Engineer: The target is aspartate/glutamate leucyltransferase from Alphaproteobacteria.

Target sequence: MTFYLTVEDPCSYLDGQIERKIFTKLDGENSTKYFDLLSQRGFRRSQNIAYIPACKTCNACKSSRLLVDEFRLSKSQKRVLSKNKGLTRKICPPHPTSQQFKLFRKYIKNRHGDGEMSDMDVMDYAKMIAETNVNSKVIEYYDADEVLVAAVLTDMMGDGVSMVYSFFDPDLEKRSIGTYMILDHIAYAQDSRLPFVYLGYYISGCGNMAYKDRFLPQERFDGNDWKMV

Starting minibinder: MKKIKFYLKKIPNGFYIYTNEDKEEVKENLEITDDPEKDLKEIFELFEKFKDDIKLMIHLKVLFRIMLEYNGLSEEEVFN

This is the structural model for those sequences.
């Protein structure tokens, strides 16, 4: 297994910061075993790559995991579950569909306008979903009319589930469907007796990450250890 | 053999990976194998090369622990 140190580039999340990463390719029969080890050490997955931020001076990015056994619903979270109780969940293999891509494009265009990401074609989407050598699923959410309204690319791991990438119908943001998907993954982990839900990276100083603070208790990887938030 | 470069595009809550096989923008690499003596030599060379890069040294120590776990070794077995 070969690990690579990237060149330095401007940070995509924090203006004026320089990013640098360590990454390895997940391209063998043992990729699931390796990724379990790597994820416990703060690595995250995108396609066939496991990576960790290794910025020279910035300390903002920390891998985040929720402690399932200690999690308790807030009043606000109970309301989110109630608002979305009519949704049906379907656990699918990591196979791209045209319904998924239409939903993904609607989500990306709403979140980023006409940026480079809004120009992703169906082949770009297909690679994002299907290029995996770990135990990945697409968790699909349907309304009462059988319309796909949300989806999550989720990795099933030895100690938990990892929400790799989530997207949803932006018209449903008032129902807090983003929060609902996290609560549903916590429920899945509870039913499966898994100790963690991995929430990707928490980035200090990035407003788009603030919603993760509402799911407690959490641990964040500081480069050496998982620390209670 | 050509080294594959991976480009990361920011997307909501993550990155999209695409490749440009004609570019090599990797600064350093480390291979973890089933030969711990070779891996130790390579890791110690990187420790010396990057001794002033505190953040990279933290991650190299993590990779060293992963190498030990992969080979079923302890730190005592390596440093004795």
């Amino acid at each position: 297994m070969t690990f690579y140190l990237t060149v330095e580039d401007p940070c995509s999340y924090l203006d004026g910061q320089i990013e640098r990463k360590i990454f390895t390719k997940l391209d063998g029969e043992n990729s699931t075993k390796y990724f379990d080890l790597l994820s416990q050490r703060g690595f995250r997955r995108s396609q066939n790559i496991a990576y960790i931020p290794a910025c020279k001076t910035c300390n903002a990015c920390k891998s985040s995991r929720l402690l399932v056994d200690e999690f308790r619903l807030s009043k606000s979270q109970k309301r989110v579950l109630s608002k979305n109780k009519g949704l049906t969940r379907k656990i699918c293999p990591p196979h791209p569909t045209s319904q998924q891509f239409k939903l993904f494009r609607k989500y990306i265009k709403n979140r980023h306008g006409d940026g480079e990401m809004s120009d992703m074609d169906v082949m770009d989407y297909a690679k994002m979903i299907a290029e995996t050598n770990v135990n990945s699923k697409v968790i699909e959410y349907y309304d009462a009319d059988e319309v796909l309204v949300a989806a999550v690319l989720t990795d099933m791991m030895g100690d938990g589930v990892s929400m790799v990438y989530s997207f949803f119908d932006p018209d449903l943001e008032k129902r807090s469907i983003g929060t609902y998907m996290i609560l549903d993954h916590i429920a899945y982990a509870q039913d499966s007796r898994l100790p963690f839900v991995y929430l990707g990276y928490y980035i200090s100083g990035c407003g788009n990450m603030a919603y993760k603070d509402r799911f407690l208790p959490q641990e964040r990887f500081d480069g050496n250890d998982w620390k209670m938030v | 053999m050509k080294k594959i470069k991976f480009y990361l595009k920011k997307i909501p809550n993550g990155f999209y990976i695409y490749t440009n096989e004609d570019k090599e923008e990797v600064k350093e690499n480390l291979e973890i194998t089933d030969d711990p003596e070779k891996d130790l030599k390579e890791i110690f060379e990187l420790f010396e090369k990057f001794k002033d890069d505190i953040k990279l040294m933290i991650h190299l120590k993590v990779l060293f622990r992963i190498m030990l776990e992969y080979n079923g070794l302890s730190e005592e077995e390596v440093f004795n």

What site does the binder cover?

Analyst: Its strand pairs with the target's N-terminal strand at Met1, Phe3 and Leu5. Its second helix lies against target Ile22, Arg41 and Phe43, and a long loop reaches toward target Tyr165. The structures, and the effect of each change on binding, are computed rather than measured. Each trial modifies the best binder so far, called the reference.

Engineer: Tell me if N13L+L63F compromises predicted binding. Binder loop residue Asn13 grazes target Tyr107, Tyr165 and Ser166, while binder helix residue Leu63 rests on target Phe3 and Phe43.

Analyst: Yes, predicted binding is compromised, so the start remains the reference. No reliable pose emerges. Phenylalanine might crowd its aromatic neighbours, but either change could be responsible.

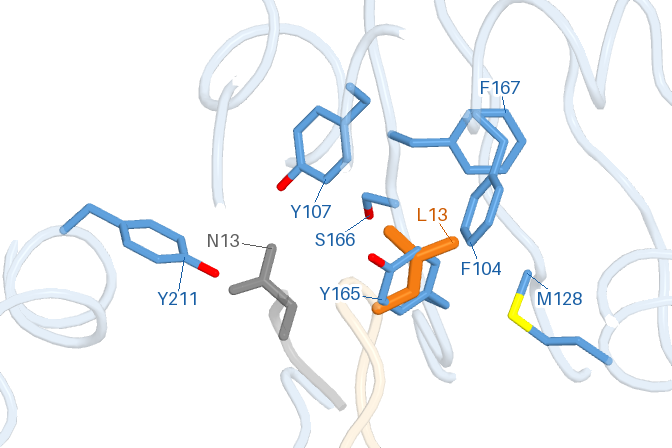
N13L overlaid on the earlier pose near target Tyr107, Tyr165 and Ser166, with the old side chain gray, the new one orange and target residues blue. Throughout, dashed lines are the polar contacts of just the one model drawn; the discussion ignores those that don't recur across predictions.

Engineer: Estimate whether P12W+N29L improves, impairs or maintains predicted binding. Binder Pro12 touches target Tyr107, Ile108, Arg111 and His112, and its backbone hydrogen-bonds to target Tyr165. In the binder's strand, Asn29 meets target Tyr4.

Analyst: It is predicted to improve binding, and both changes carry forward. The pose shifts, with Trp12 against target Ile108, Met117 and Tyr165. Leu29 contacts target Tyr4 and Ile22 and pairs with the backbone of target Phe3. Added nonpolar burial may help, though neither change is isolated.

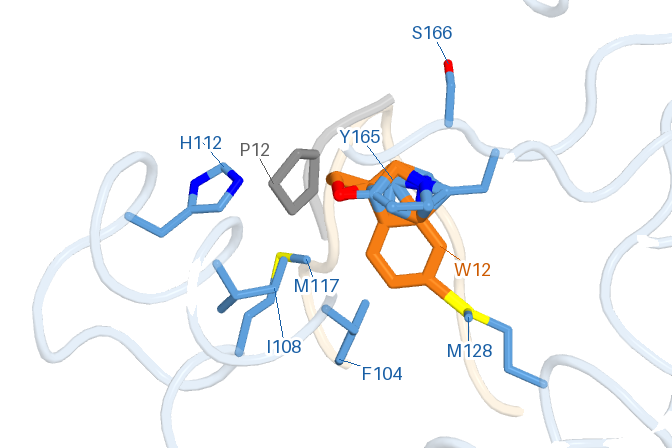
P12W beside target Ile108, Met117 and Tyr165.

Engineer: Does W12P+Y70I undermine what the reference does well? It removes that tryptophan and replaces binder helix residue Tyr70, which touches and hydrogen-bonds to target Tyr34.

Analyst: No, it is predicted to build on it, becoming the reference. Pro12 regains its backbone bond to target Tyr165, while Ile70 keeps contact with target Tyr34. Nonpolar contact seems sufficient at 70, but the gain could come from either change.

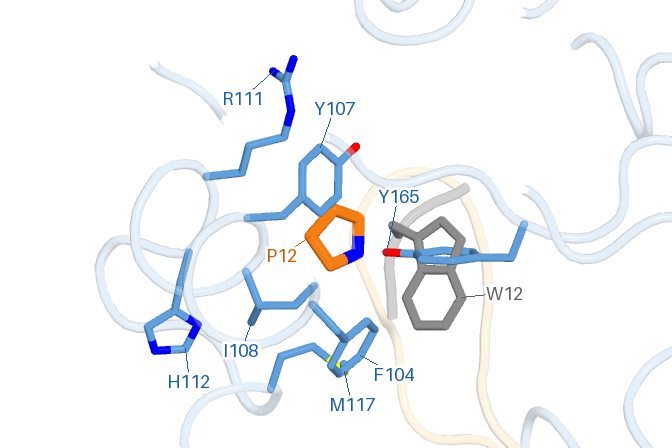
W12P among target Ile108, Arg111, Met117 and Tyr165.

Engineer: Tell me if N13G compromises modelled binding. Binder Asn13 now only brushes target Tyr107, Tyr165 and Asn208.

Analyst: No, modelled binding is about the same, and the reference stays. Gly13 skims target Arg45, Ser46, Val164 and Tyr165, suggesting the asparagine side chain contributes little here.

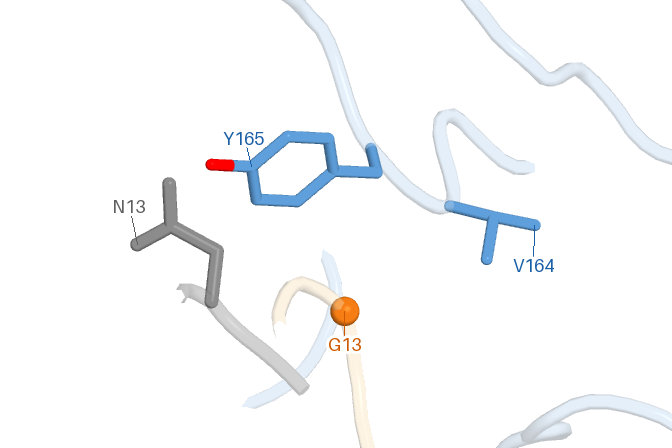
N13G near target Val164 and Tyr165, with the old binder overlaid on the new pose.

Engineer: Estimate the effect of L29E. Binder Leu29 lies against target Tyr4 and Ile22, with a backbone bond to target Phe3.

Analyst: It is expected to impair binding, so leucine stays. Glu29 keeps target Tyr4 but loses the other contacts. A charged group probably suits target Ile22 poorly, whereas leucine's packing may also hold the backbone in position to pair.

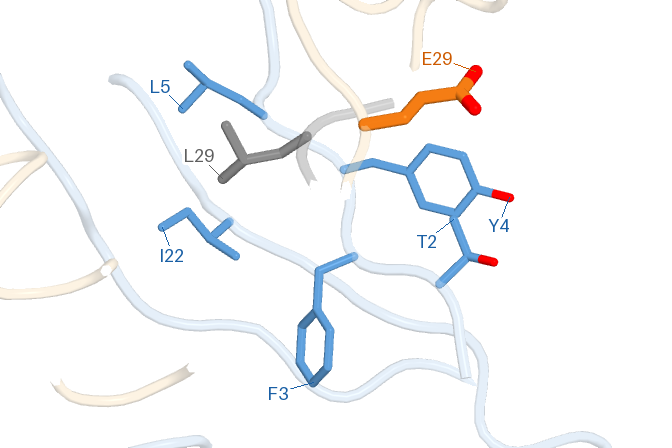
L29E beside target Phe3, Tyr4 and Ile22.

Engineer: Does L63K+R65V undermine the helix's fit? Binder Leu63 sits on target Phe3 and Phe43, and binder Arg65 just reaches target Arg41 and Asn224.

Analyst: Yes, predicted binding is far worse, and both changes are dropped. There is no dependable pose to inspect. Burying lysine's charge among aromatic rings is a plausible cost, although losing the arginine may also matter.

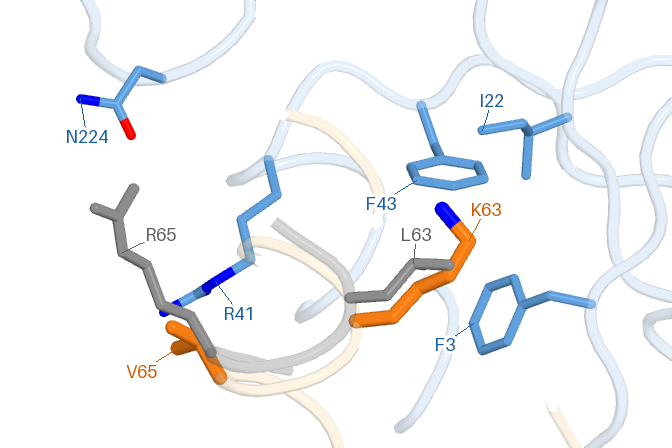
L63K+R65V with target Phe3, Arg41, Phe43 and Asn224.

Engineer: Tell me if L8V+F15V is expected to compromise binding. In the binder's loop, Leu8 contacts target Lys21 and Phe15 contacts target Tyr51.

Analyst: No, binding is expected to stay about level, leaving the reference unchanged. Val8 only grazes target Glu19 and Lys21, while Val15 meets target Tyr13. Neither larger side chain appears essential.

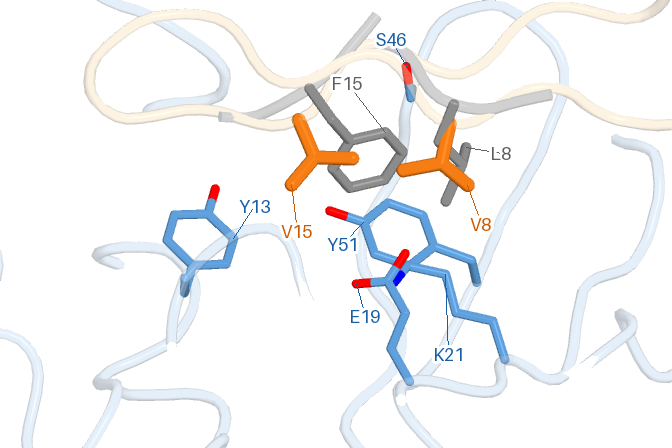
L8V+F15V near target Tyr13, Glu19, Lys21 and Tyr51.

Engineer: Estimate how G14D+H59K affects modelled binding. The backbone of binder Gly14 hydrogen-bonds to target Tyr13. Binder helix residue His59 touches target Ile22, Ile52 and Ala54 and bonds to the backbone of target Pro53.

Analyst: Modelled binding improves, and this becomes the reference. Asp14 contacts target Tyr13 and Met209 and forms a salt bridge with target Lys212. Lys59 keeps histidine's partners except target Ile22. Either the new charge pair or lysine's flexible reach could explain the gain.

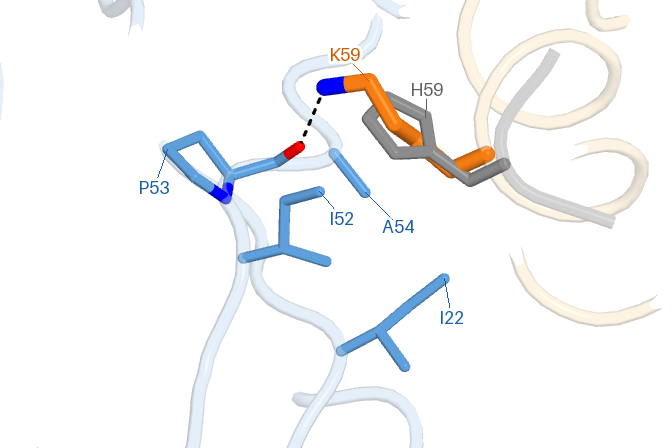
H59K beside target Ile22, Ile52, Pro53 and Ala54.

Engineer: Does N13G+K55Y undermine this reference? Binder Asn13 now hydrogen-bonds to target Tyr107 and touches target Tyr165. Binder helix residue Lys55 lies on target Lys56 and Thr57.

Analyst: No, the prediction improves, and both changes are kept. Gly13 makes a backbone hydrogen bond to target Tyr13, and Tyr55 spreads along the target loop from Lys56 to Asn59. The ring may cover that loop better. N13G alone is neutral in the earlier trial, but could act differently beside binder Asp14.

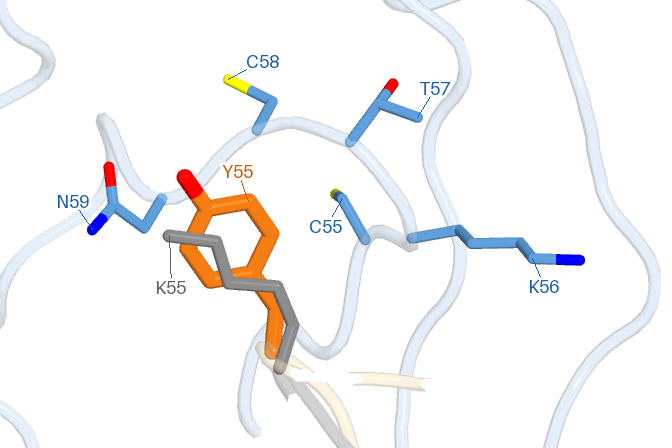
K55Y along the target loop from Cys55 to Asn59.

Engineer: Tell me if L29N+Y55E compromises computed binding. Binder Tyr55 covers that loop, and binder Leu29 still engages target Phe3, Tyr4 and Ile22.

Analyst: Yes, computed binding weakens, so the reference holds. Asn29 retains only target Tyr4, and Glu55 only target Lys56. Both polar replacements give up packing, a likely cause that echoes L29E, though their shares are unclear.

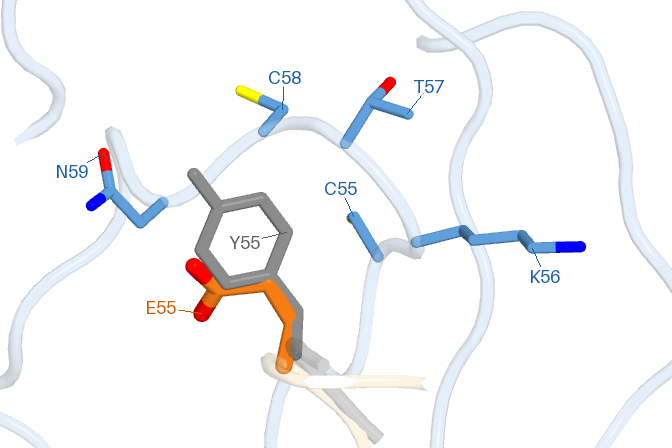
Y55E beside target Lys56, Thr57, Cys58 and Asn59.

Engineer: Estimate whether E24I improves, impairs or maintains predicted binding. Just before the binder's strand, Glu24 touches target Val7 and sits near target Asp9.

Analyst: It is expected to improve binding and is carried forward. Ile24 only brushes target Thr6 and Val7, while binder Glu25 gains contact with that valine and binder Ile11 and Pro12 lose some contacts. Relief of repulsion between negative charges seems a likelier explanation than packing by isoleucine.

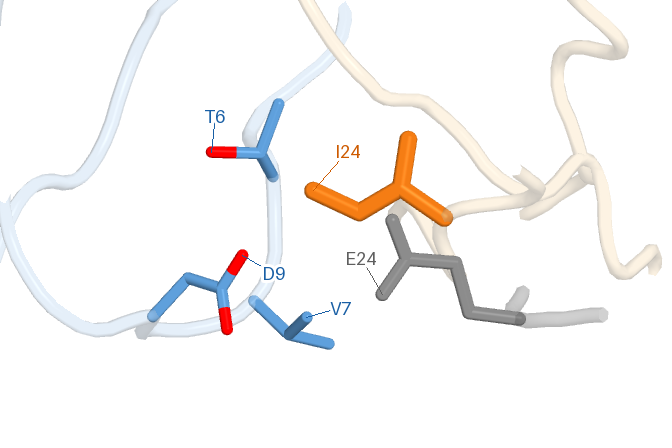
E24I near target Thr6, Val7 and Asp9.

Engineer: Does K27E+M67L undermine the interface? Binder Lys27 pairs backbone to backbone with target Leu5, and binder helix residue Met67 has no consistent target partner.

Analyst: No, it keeps pace in the predictions, without replacing the reference. Glu27 preserves the pairing, and Leu67 also lacks a steady partner. Reversing the charge probably matters little because the bond uses main-chain atoms.

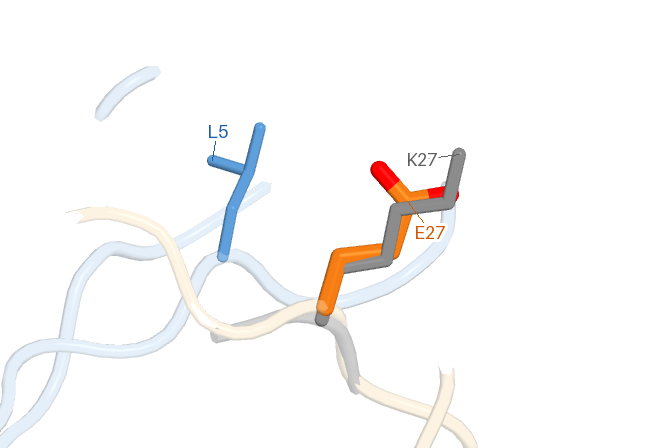
K27E opposite target Leu5.

Engineer: Tell me if I17Y+K27Y compromises predicted binding. Binder loop residue Ile17 has no lasting target contact now, and binder Lys27 has that same backbone bond.

Analyst: No, predicted binding is about the same, so neither is adopted. Tyr27 keeps the pairing. Tyr17 touches target Gln47 and hydrogen-bonds to target Asp124, and the contacts don't explain why this brings no gain.

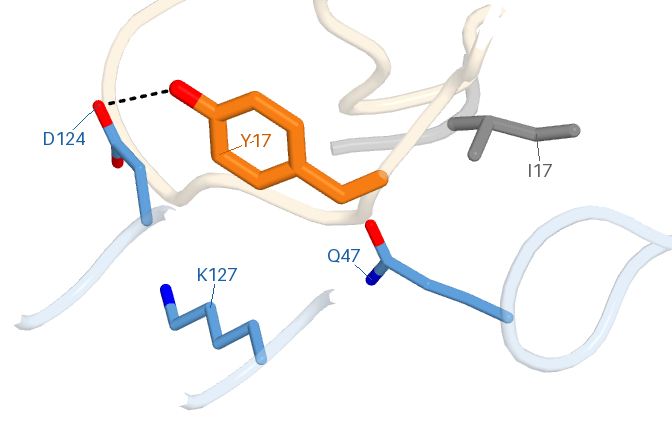
I17Y near target Gln47, Asp124 and Lys127, with the old binder overlaid on the new pose.

Engineer: Estimate the effect of F15W+V62E. Binder Phe15 currently has no stable partner, while binder helix residue Val62 nestles against target Arg41, Phe221 and Gly223.

Analyst: It is predicted to impair binding, and the reference stands. Trp15 reaches target Met128, Val164 and Tyr165, among others, and Glu62 forms a salt bridge with target Arg41, but binder Ile66 loses target Phe43. Partly burying a carboxylate may cost more than the bridge returns, though tryptophan could also be responsible.

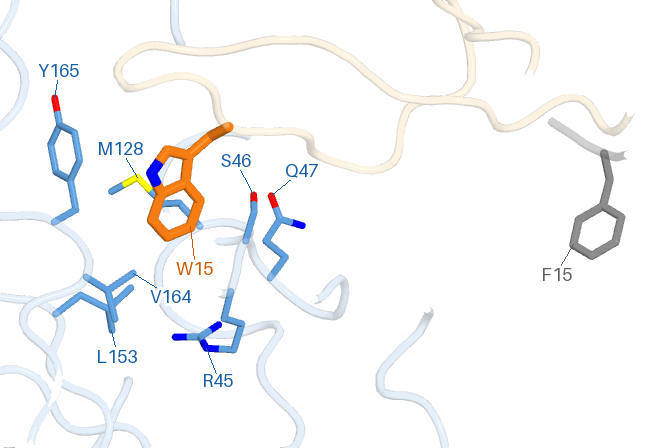
F15W near target Met128, Val164 and Tyr165, with the old binder overlaid on the new pose.

Engineer: Does K27F undermine the reference, where binder Lys27 pairs with target Leu5?

Analyst: No, it is predicted to keep pace, and lysine stays. Phe27 holds the backbone bond and adds contact with target Val7. As with glutamate and tyrosine, the backbone appears to do the work.

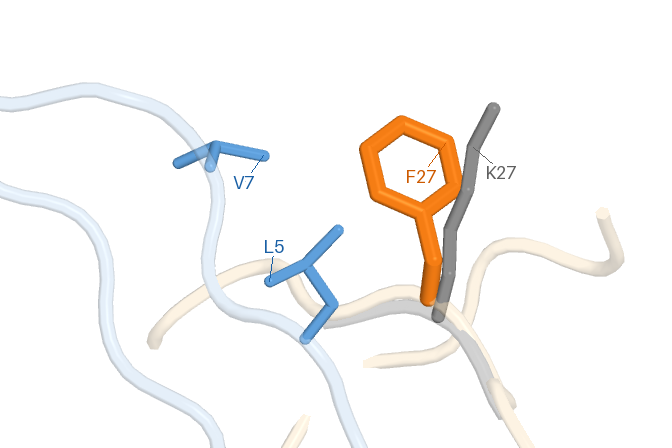
K27F beside target Leu5 and Val7.

Engineer: Which design is best overall?

Analyst: The reference established by E24I, which carries N13G+G14D+E24I+N29L+K55Y+H59K+Y70I. It is predicted to bind far better than the start, with a confidently modelled interface.

Final sequence: MKKIKFYLKKIPGDFYIYTNEDKIEVKELLEITDDPEKDLKEIFELFEKFKDDIYLMIKLKVLFRIMLEINGLSEEEVFN

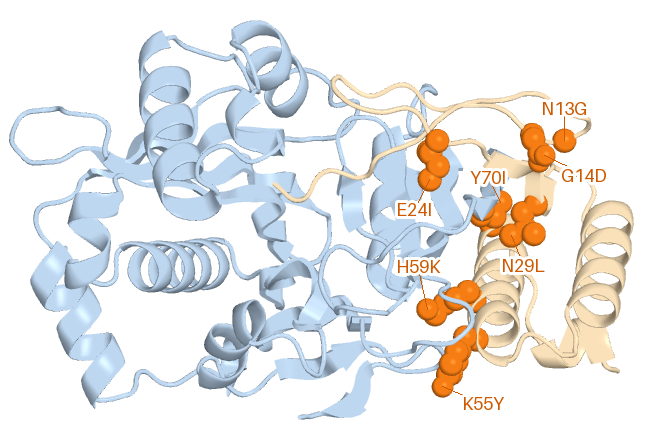
The final complex, with the target pale blue, the binder pale orange and side chains that differ from the start as orange spheres.

Engineer: What does this target want from a binder?

Analyst: The predictions favor a paired strand and a closely packed helix. Binder positions 27, 29, 30 and 32 bond to the target backbone along Met1, Phe3 and Leu5. Position 27 tolerates varied side chains, whereas 29 favors leucine against target Tyr4 and Ile22. Nearby, uncharged isoleucine is preferred to glutamate at 24.

On the helix, the favored design places nonpolar side chains at 56, 62, 63, 66 and 70, facing a target surface that includes Phe3, Ile22, Tyr34, Phe43 and Phe221. Binder Tyr55 covers the target loop around Cys58, and binder Lys59 donates a hydrogen bond to the backbone of target Pro53. Salt bridges join binder Asp53 and Glu69 to target Arg20 and Arg41, respectively, though no trial tests them. The binder's loop from 8 to 17 keeps changing partners and makes no firm contact in the final interface, so its contacts are weak guidance.

The predictions argue against polar residues at binder 29 and an acid near target Asp9. Less certainly, since these changes come in pairs, they disfavor glutamate at 55 or 62 and lysine or phenylalanine at 63.